Side-chain changes in a minibinder designed against an Exiguobacterium oxidoreductase

The target is an SDR family oxidoreductase from Exiguobacterium.

Target sequence: MSGGADASNLAYIASKGALIAITPALANGVGQYGISVNAFDPGPTDSGWIDAAFRDELVPLFPHGRVGTPEDTARYVSFLMGRDGMWVNGQHLHVDGGFIGR

Starting binder sequence: SGPFIVLSSDNPDIEEVLQAIAKTLNKYAKRVGLDFPLRMLLNVGGRIYELHYEVKDGKPRLWVFDPETGELREVKEEDEEN

Predicted structure:
């Protein structure tokens, strides 16, 4: 590989990209069976193990001024998996409070 | 910490749903070389299952876990080649 790029970095990037790319294809392959498919990205979440210094680094990266919680994640997963979420299909969704660090 | 896949079905037939998912993933494994593990959540009729896709010994396998019963089983395609 020329140009100084490390092959391990490209493999990591490609594996994330492959997960995102498979989502609409999986949705298309199963849609006739009444199945909706999305990739859900919750961003950084504080489950109680983040220390105060790290939390202070993260807070400014959220427009709402707080780090996400497991409840924030669970609420939106429940919406996507319920009947009200069925028309959201084949999407890569950042449900992360607008986290700027992505 | 990365993205995970969420599937939801208004089809109450869990076996038909699992077969559709397995056939589609296996087709994609052949076509694009999908060989990394996937963990997915599946809702069928308001009941949540965990799906685990893996490639072991070069062969794709799909597992379904029912947290209410603790049952873990492999989903095998109905029309496997001999």

All structures and binding effects described here are predictions from modelled interfaces, not measurements.

The first variant, G2→M/P3→Q, is predicted to leave binding essentially unchanged. Like the glycine it replaces, M2 only grazes target F40 and P42. Q3 gives up the proline's contact with target K16 but hydrogen-bonds to target D41 and H92. Such bonds may gain little where water can supply the same partners. The starting design remains the reference, the best design so far and the parent of the next variant.

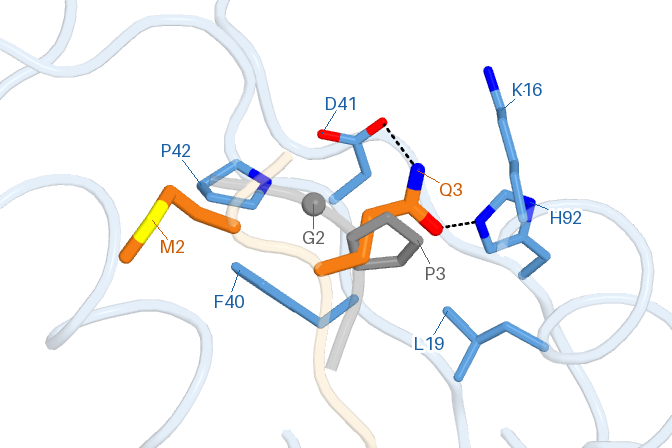
P3→Q and G2→M near target K16, L19, F40, D41, P42 and H92, with old side chains in gray, new ones in orange and target residues in blue. These views use one predicted model apiece and draw its polar contacts as dashes; the text goes by what most predictions agree on, which may be fewer bonds.

For F4→Y/A20→G, the predicted effect is neutral. Position 4, in the binder's first strand, keeps its backbone hydrogen bond to target F40 and its packing on F40 and P42, while exchanging target V77 for T73. In the binder's helix, G20 loses most of the alanine's contact with target Y33. Retaining the aromatic ring and the strand pairing may be enough to absorb these changes.

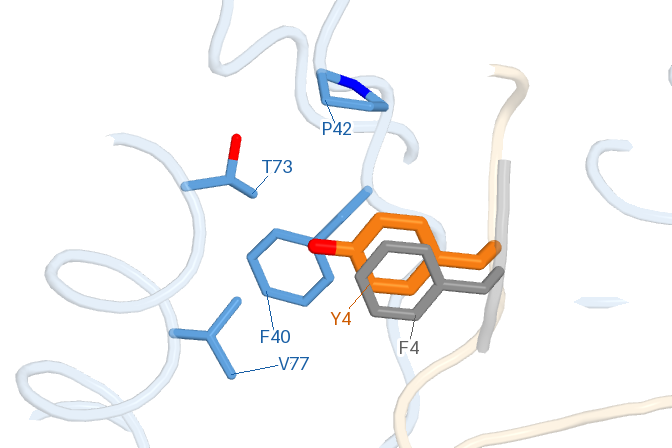
F4→Y beside target F40, P42, T73 and V77.

S9→I/T24→Y is predicted to weaken binding greatly. I9, at the end of the first strand, still touches target I35 and adds a backbone hydrogen bond to M81. In the helix, Y24 loses the threonine's contact with target V30, and its hydrogen bond moves from the backbone of target G29 to that of A25. Both side chains are larger and may fit poorly, but the contacts do not single out a cause.

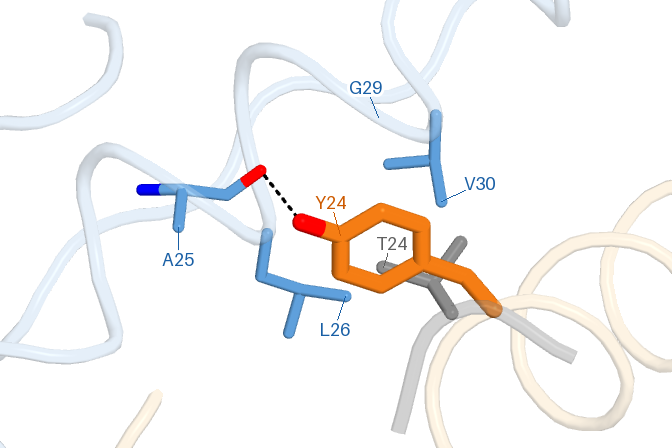
T24→Y with target A25, L26, G29 and V30.

With I21→M/L38→K, the model finds binding about as likely as before. The flexible M21 reaches from the binder's helix to target V30, which isoleucine only brushed. K38, in the second strand, abandons the leucine's hydrophobic contact with target L19. Either both changes are minor or they offset each other.

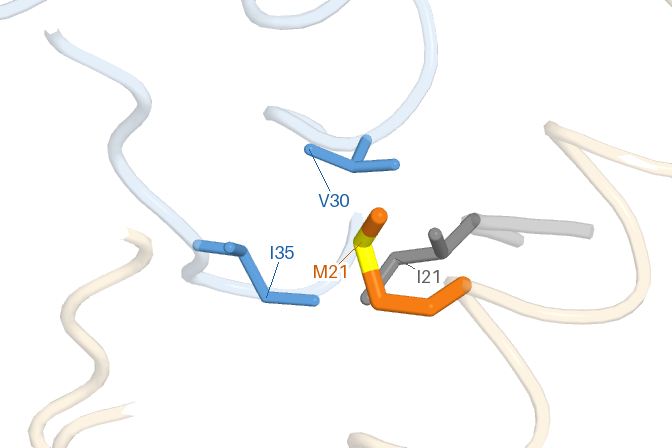
I21→M near target V30 and I35.

V6→T/N43→V also makes no clear difference to predicted binding. The more polar T6 keeps the backbone hydrogen bond to target N38 but no longer packs on M81. V43, in the second strand, still touches target M81, although it cannot donate the asparagine's hydrogen bond to that residue's backbone. Neither lost interaction appears indispensable.

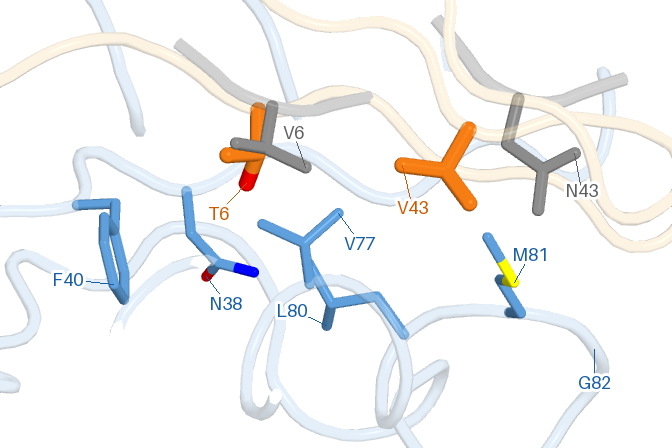
V6→T and N43→V among target N38, F40, V77, L80, M81 and G82.

The predicted effect of S8→V/Y28→F is negligible. V8 preserves strand pairing with target S36, but trades the serine's hydrogen bond to the M81 backbone for nonpolar contact with target M86. In the helix, F28 stays on target A25 and shifts from I22 to L26, suggesting that the tyrosine hydroxyl matters little on this hydrophobic surface.

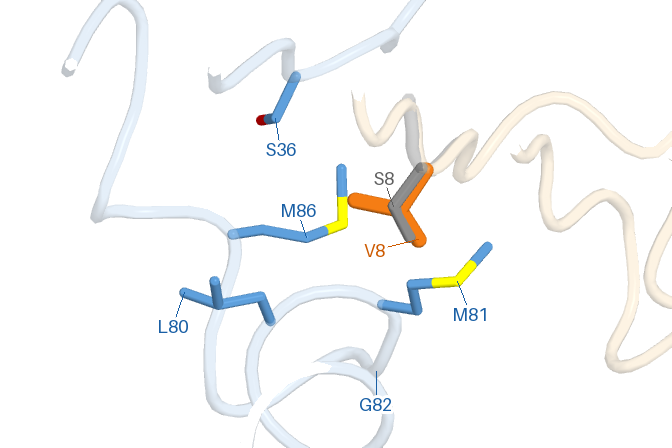
S8→V beside target S36, L80, M81, G82 and M86.

N11→W/E16→F is predicted neither to strengthen nor to weaken binding. The binder's loop residue N11 lies just within reach of target Y33, and tryptophan finds no lasting contact there. F16, in the helix, rests on Y33 as the glutamate did. Aromatic bulk at this edge of the interface brings no evident benefit.

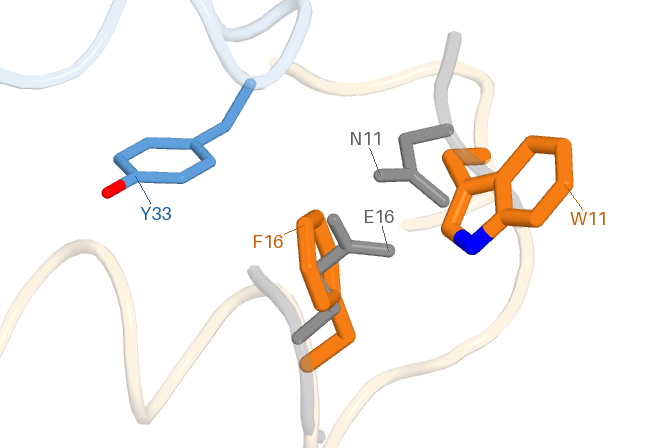
E16→F and N11→W near target Y33.

The variant L7→N/S9→M is much less likely to bind, by the model. L7 in the reference packs into a hydrophobic patch of target L26, I35 and V37. The polar N7 leaves this patch, pairing with target S36 and hydrogen-bonding to the L80 backbone, while M9 moves from target I35 to R83 and M86. The whole binder shifts, and its F4 and V6 lose their backbone hydrogen bonds to target F40 and N38. Disrupted strand pairing is a plausible cause, though either mutation could initiate it.

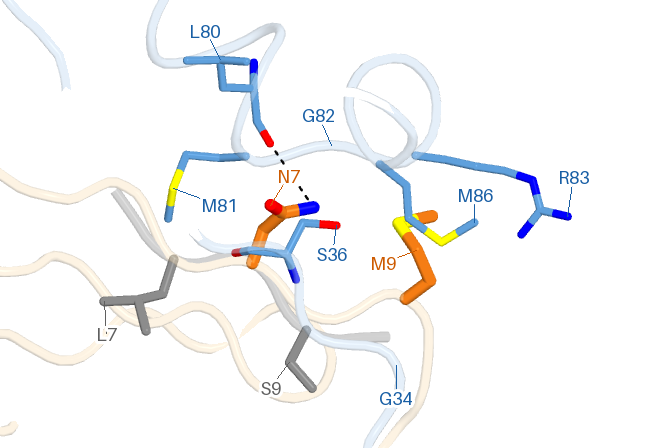
L7→N and S9→M with target G34, S36, L80, M81, G82, R83 and M86.

For V6→F/S8→M, the predicted effect is negative. Both positions keep their backbone hydrogen bonds and their contact with target M81. F6 additionally touches target N38, F40 and L80, and M8 reaches G82, R83 and M86 but loses the serine's hydrogen bond. Since valine at position 8 loses that bond without a clear penalty, crowding by the two large side chains is the likelier explanation, despite their broader contact.

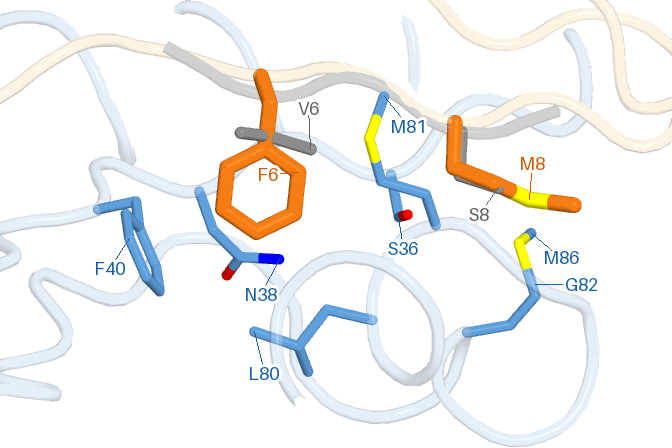
S8→M and V6→F against target S36, N38, F40, L80, M81, G82 and M86.

F4→Y/L7→Y is predicted to weaken binding. Y4 stays on target F40 and P42 but loses V77. Y7 retains target I35 and V37 but loses L26, as does binder L25. Because F4→Y is tolerated in an earlier variant, suspicion falls on position 7, where a rigid ring with a hydroxyl may suit the aliphatic patch less well than leucine.

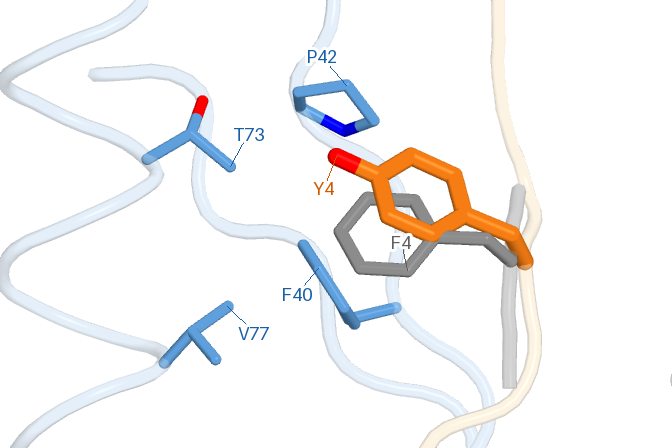
F4→Y near target F40, P42, T73 and V77.

With S9→L/L25→Q, binding becomes far less likely in the model. In the reference, S9 touches target I35 and the helix residue L25 touches target L26. The variant cannot be placed reliably on the target, so its contacts offer no explanation. A polar group at position 25 could be unfavorable, but this is also another severe loss involving a larger residue at position 9.

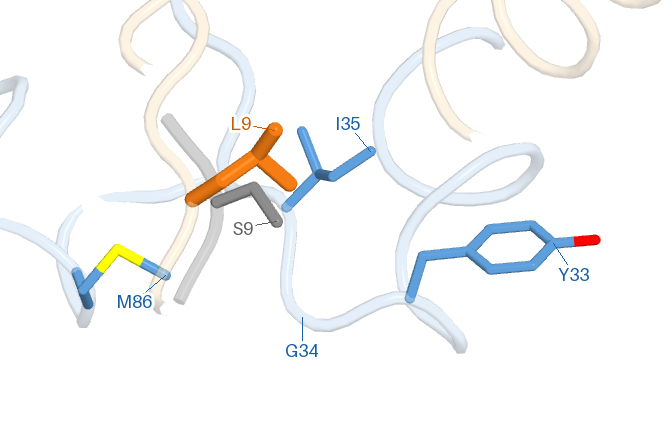
S9→L with target Y33, G34, I35 and M86.

The predicted effect of S9→R/T24→A is strongly negative. R9 leaves target I35 for M86 and R83, bringing two positive charges close together. A24 loses the threonine's hydrogen bond to the target G29 backbone and most of its packing on L26, G29 and V30. Repulsion and lost packing may both contribute. Across variants, however, the common feature is replacement of S9, which suggests that this position needs a small side chain.

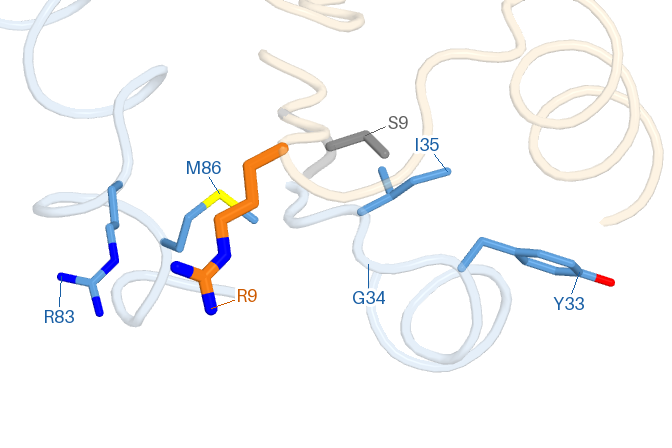
S9→R near target Y33, G34, I35, R83 and M86.

P3→F/F4→R leaves predicted binding about where it was. F3 keeps the proline's contacts and extends to target I20 and A39. R4 loses the ring's packing on target P42 and V77, yet remains against F40 and retains the backbone hydrogen bond to it. The gain may balance the loss, or the backbone may matter more than the side chain at position 4.

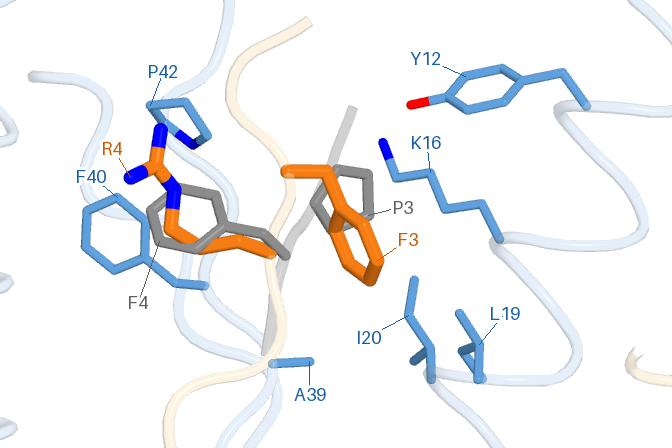
P3→F and F4→R with target Y12, K16, L19, I20, A39, F40 and P42.

D10→A/N43→Q is predicted to strengthen binding. D10, in the loop after the binder's first strand, makes only glancing contact with target G34 and M86, whereas A10 forms a backbone hydrogen bond with G34. Q43 packs on target M81 and bonds to its backbone, just as asparagine did. Removing the charged aspartate may let the loop settle and extend the strand pairing, although the two mutations are not tested separately. This variant becomes the reference.

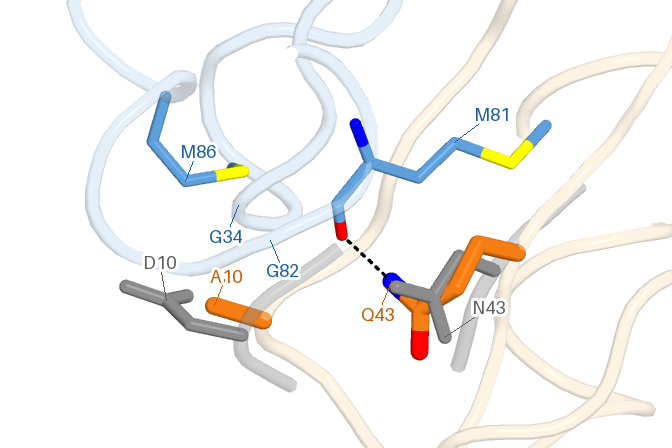
N43→Q and D10→A beside target G34, M81, G82 and M86.

Against the new reference, G2→W/L25→G has no appreciable predicted effect. W2 rests on target Y12, which glycine scarcely reached, while G25 gives up the leucine's contact with target L26. Unless these changes cancel, that contact is dispensable, which further implicates position 9 in the S9→L/L25→Q result.

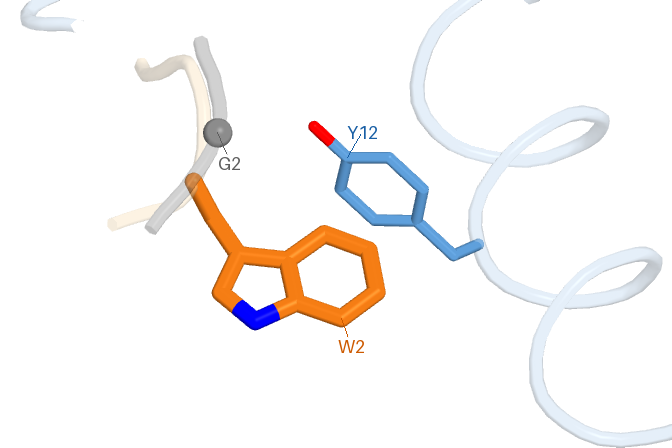
G2→W next to target Y12.

By the model, S8→A/L25→F is about as likely to bind as the reference. A8 keeps its pairing with target S36 and its contact with M81, but lacks the hydroxyl that bonded to the M81 backbone. F25 takes over the leucine's contact with target L26. The serine's hydrogen bond again seems to contribute little, and position 25 appears to accept very different sizes.

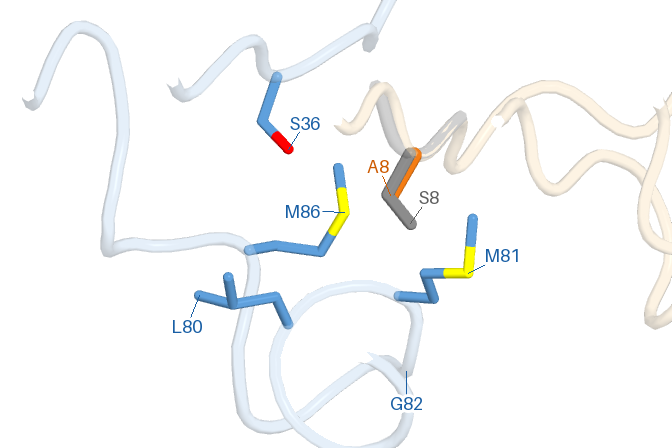
S8→A with target S36, L80, M81, G82 and M86.

For G2→E/S8→N, the predicted effect is positive. E2 packs on target Y12. N8 remains paired with target S36, and in place of the serine's bond to M81 it hydrogen-bonds to the backbone of L80 and G82, while packing on L80, M81 and M86. Its amide suits the carbonyls exposed where this target helix ends. Nearby, binder A10 gains contact with target M86, and binder N11 bonds to the target Y33 backbone. Since tryptophan at position 2 also reaches Y12 without a net gain, N8 is the more plausible contributor, though neither mutation is isolated. Both are carried forward.

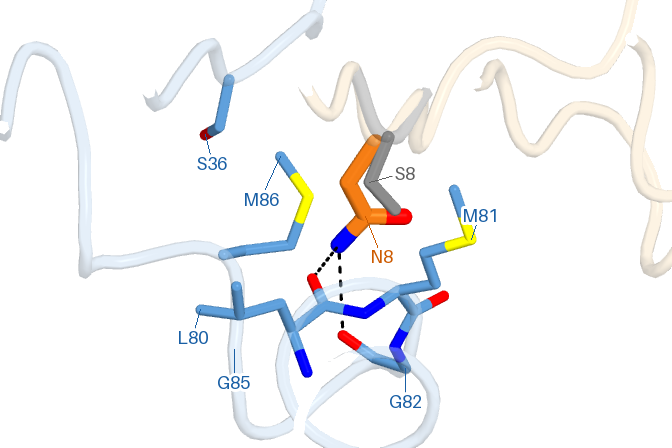
S8→N among target S36, L80, M81, G82, G85 and M86.

The best design overall thus carries G2→E/S8→N/D10→A/N43→Q. Its interface is modelled with confidence, and it is predicted to bind more strongly than the starting design.

Final binder sequence: SEPFIVLNSANPDIEEVLQAIAKTLNKYAKRVGLDFPLRMLLQVGGRIYELHYEVKDGKPRLWVFDPETGELREVKEEDEEN

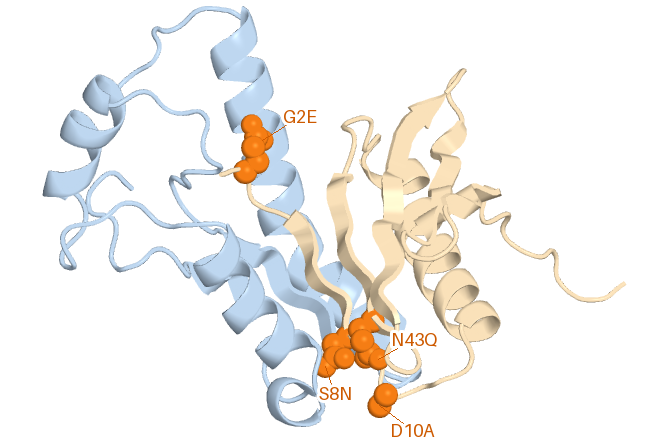
The final complex, with the target in pale blue, the binder in pale orange and the side chains that differ from the start as orange spheres.

The predictions favor a binder that pairs its first strand with the target's, through backbone hydrogen bonds from binder positions 4, 6, 8 and 10 to target F40, N38, S36 and G34. Along this strand they favor leucine at 7 for the patch around target I35 and V37, a compact residue at 6, and serine at 9. Asparagine at 8, reaching the backbone of target L80 and G82, and alanine at 10 accompany the predicted gains, with glutamate at 2 and glutamine at 43. The binder's helix covers target I22, A25, L26, G29 and Y33, and threonine is the safest choice at 24, although it is only ever changed together with S9. Binder positions 2, 3, 4, 25 and 28 appear more permissive. The predictions disfavor large residues at 9, a positive charge near target R83, asparagine or tyrosine at 7, and simultaneous bulk at 6 and 8. Because every variant combines two mutations, these preferences remain inferences, but they consistently favor side chains that fit around the paired strands over those that simply add surface.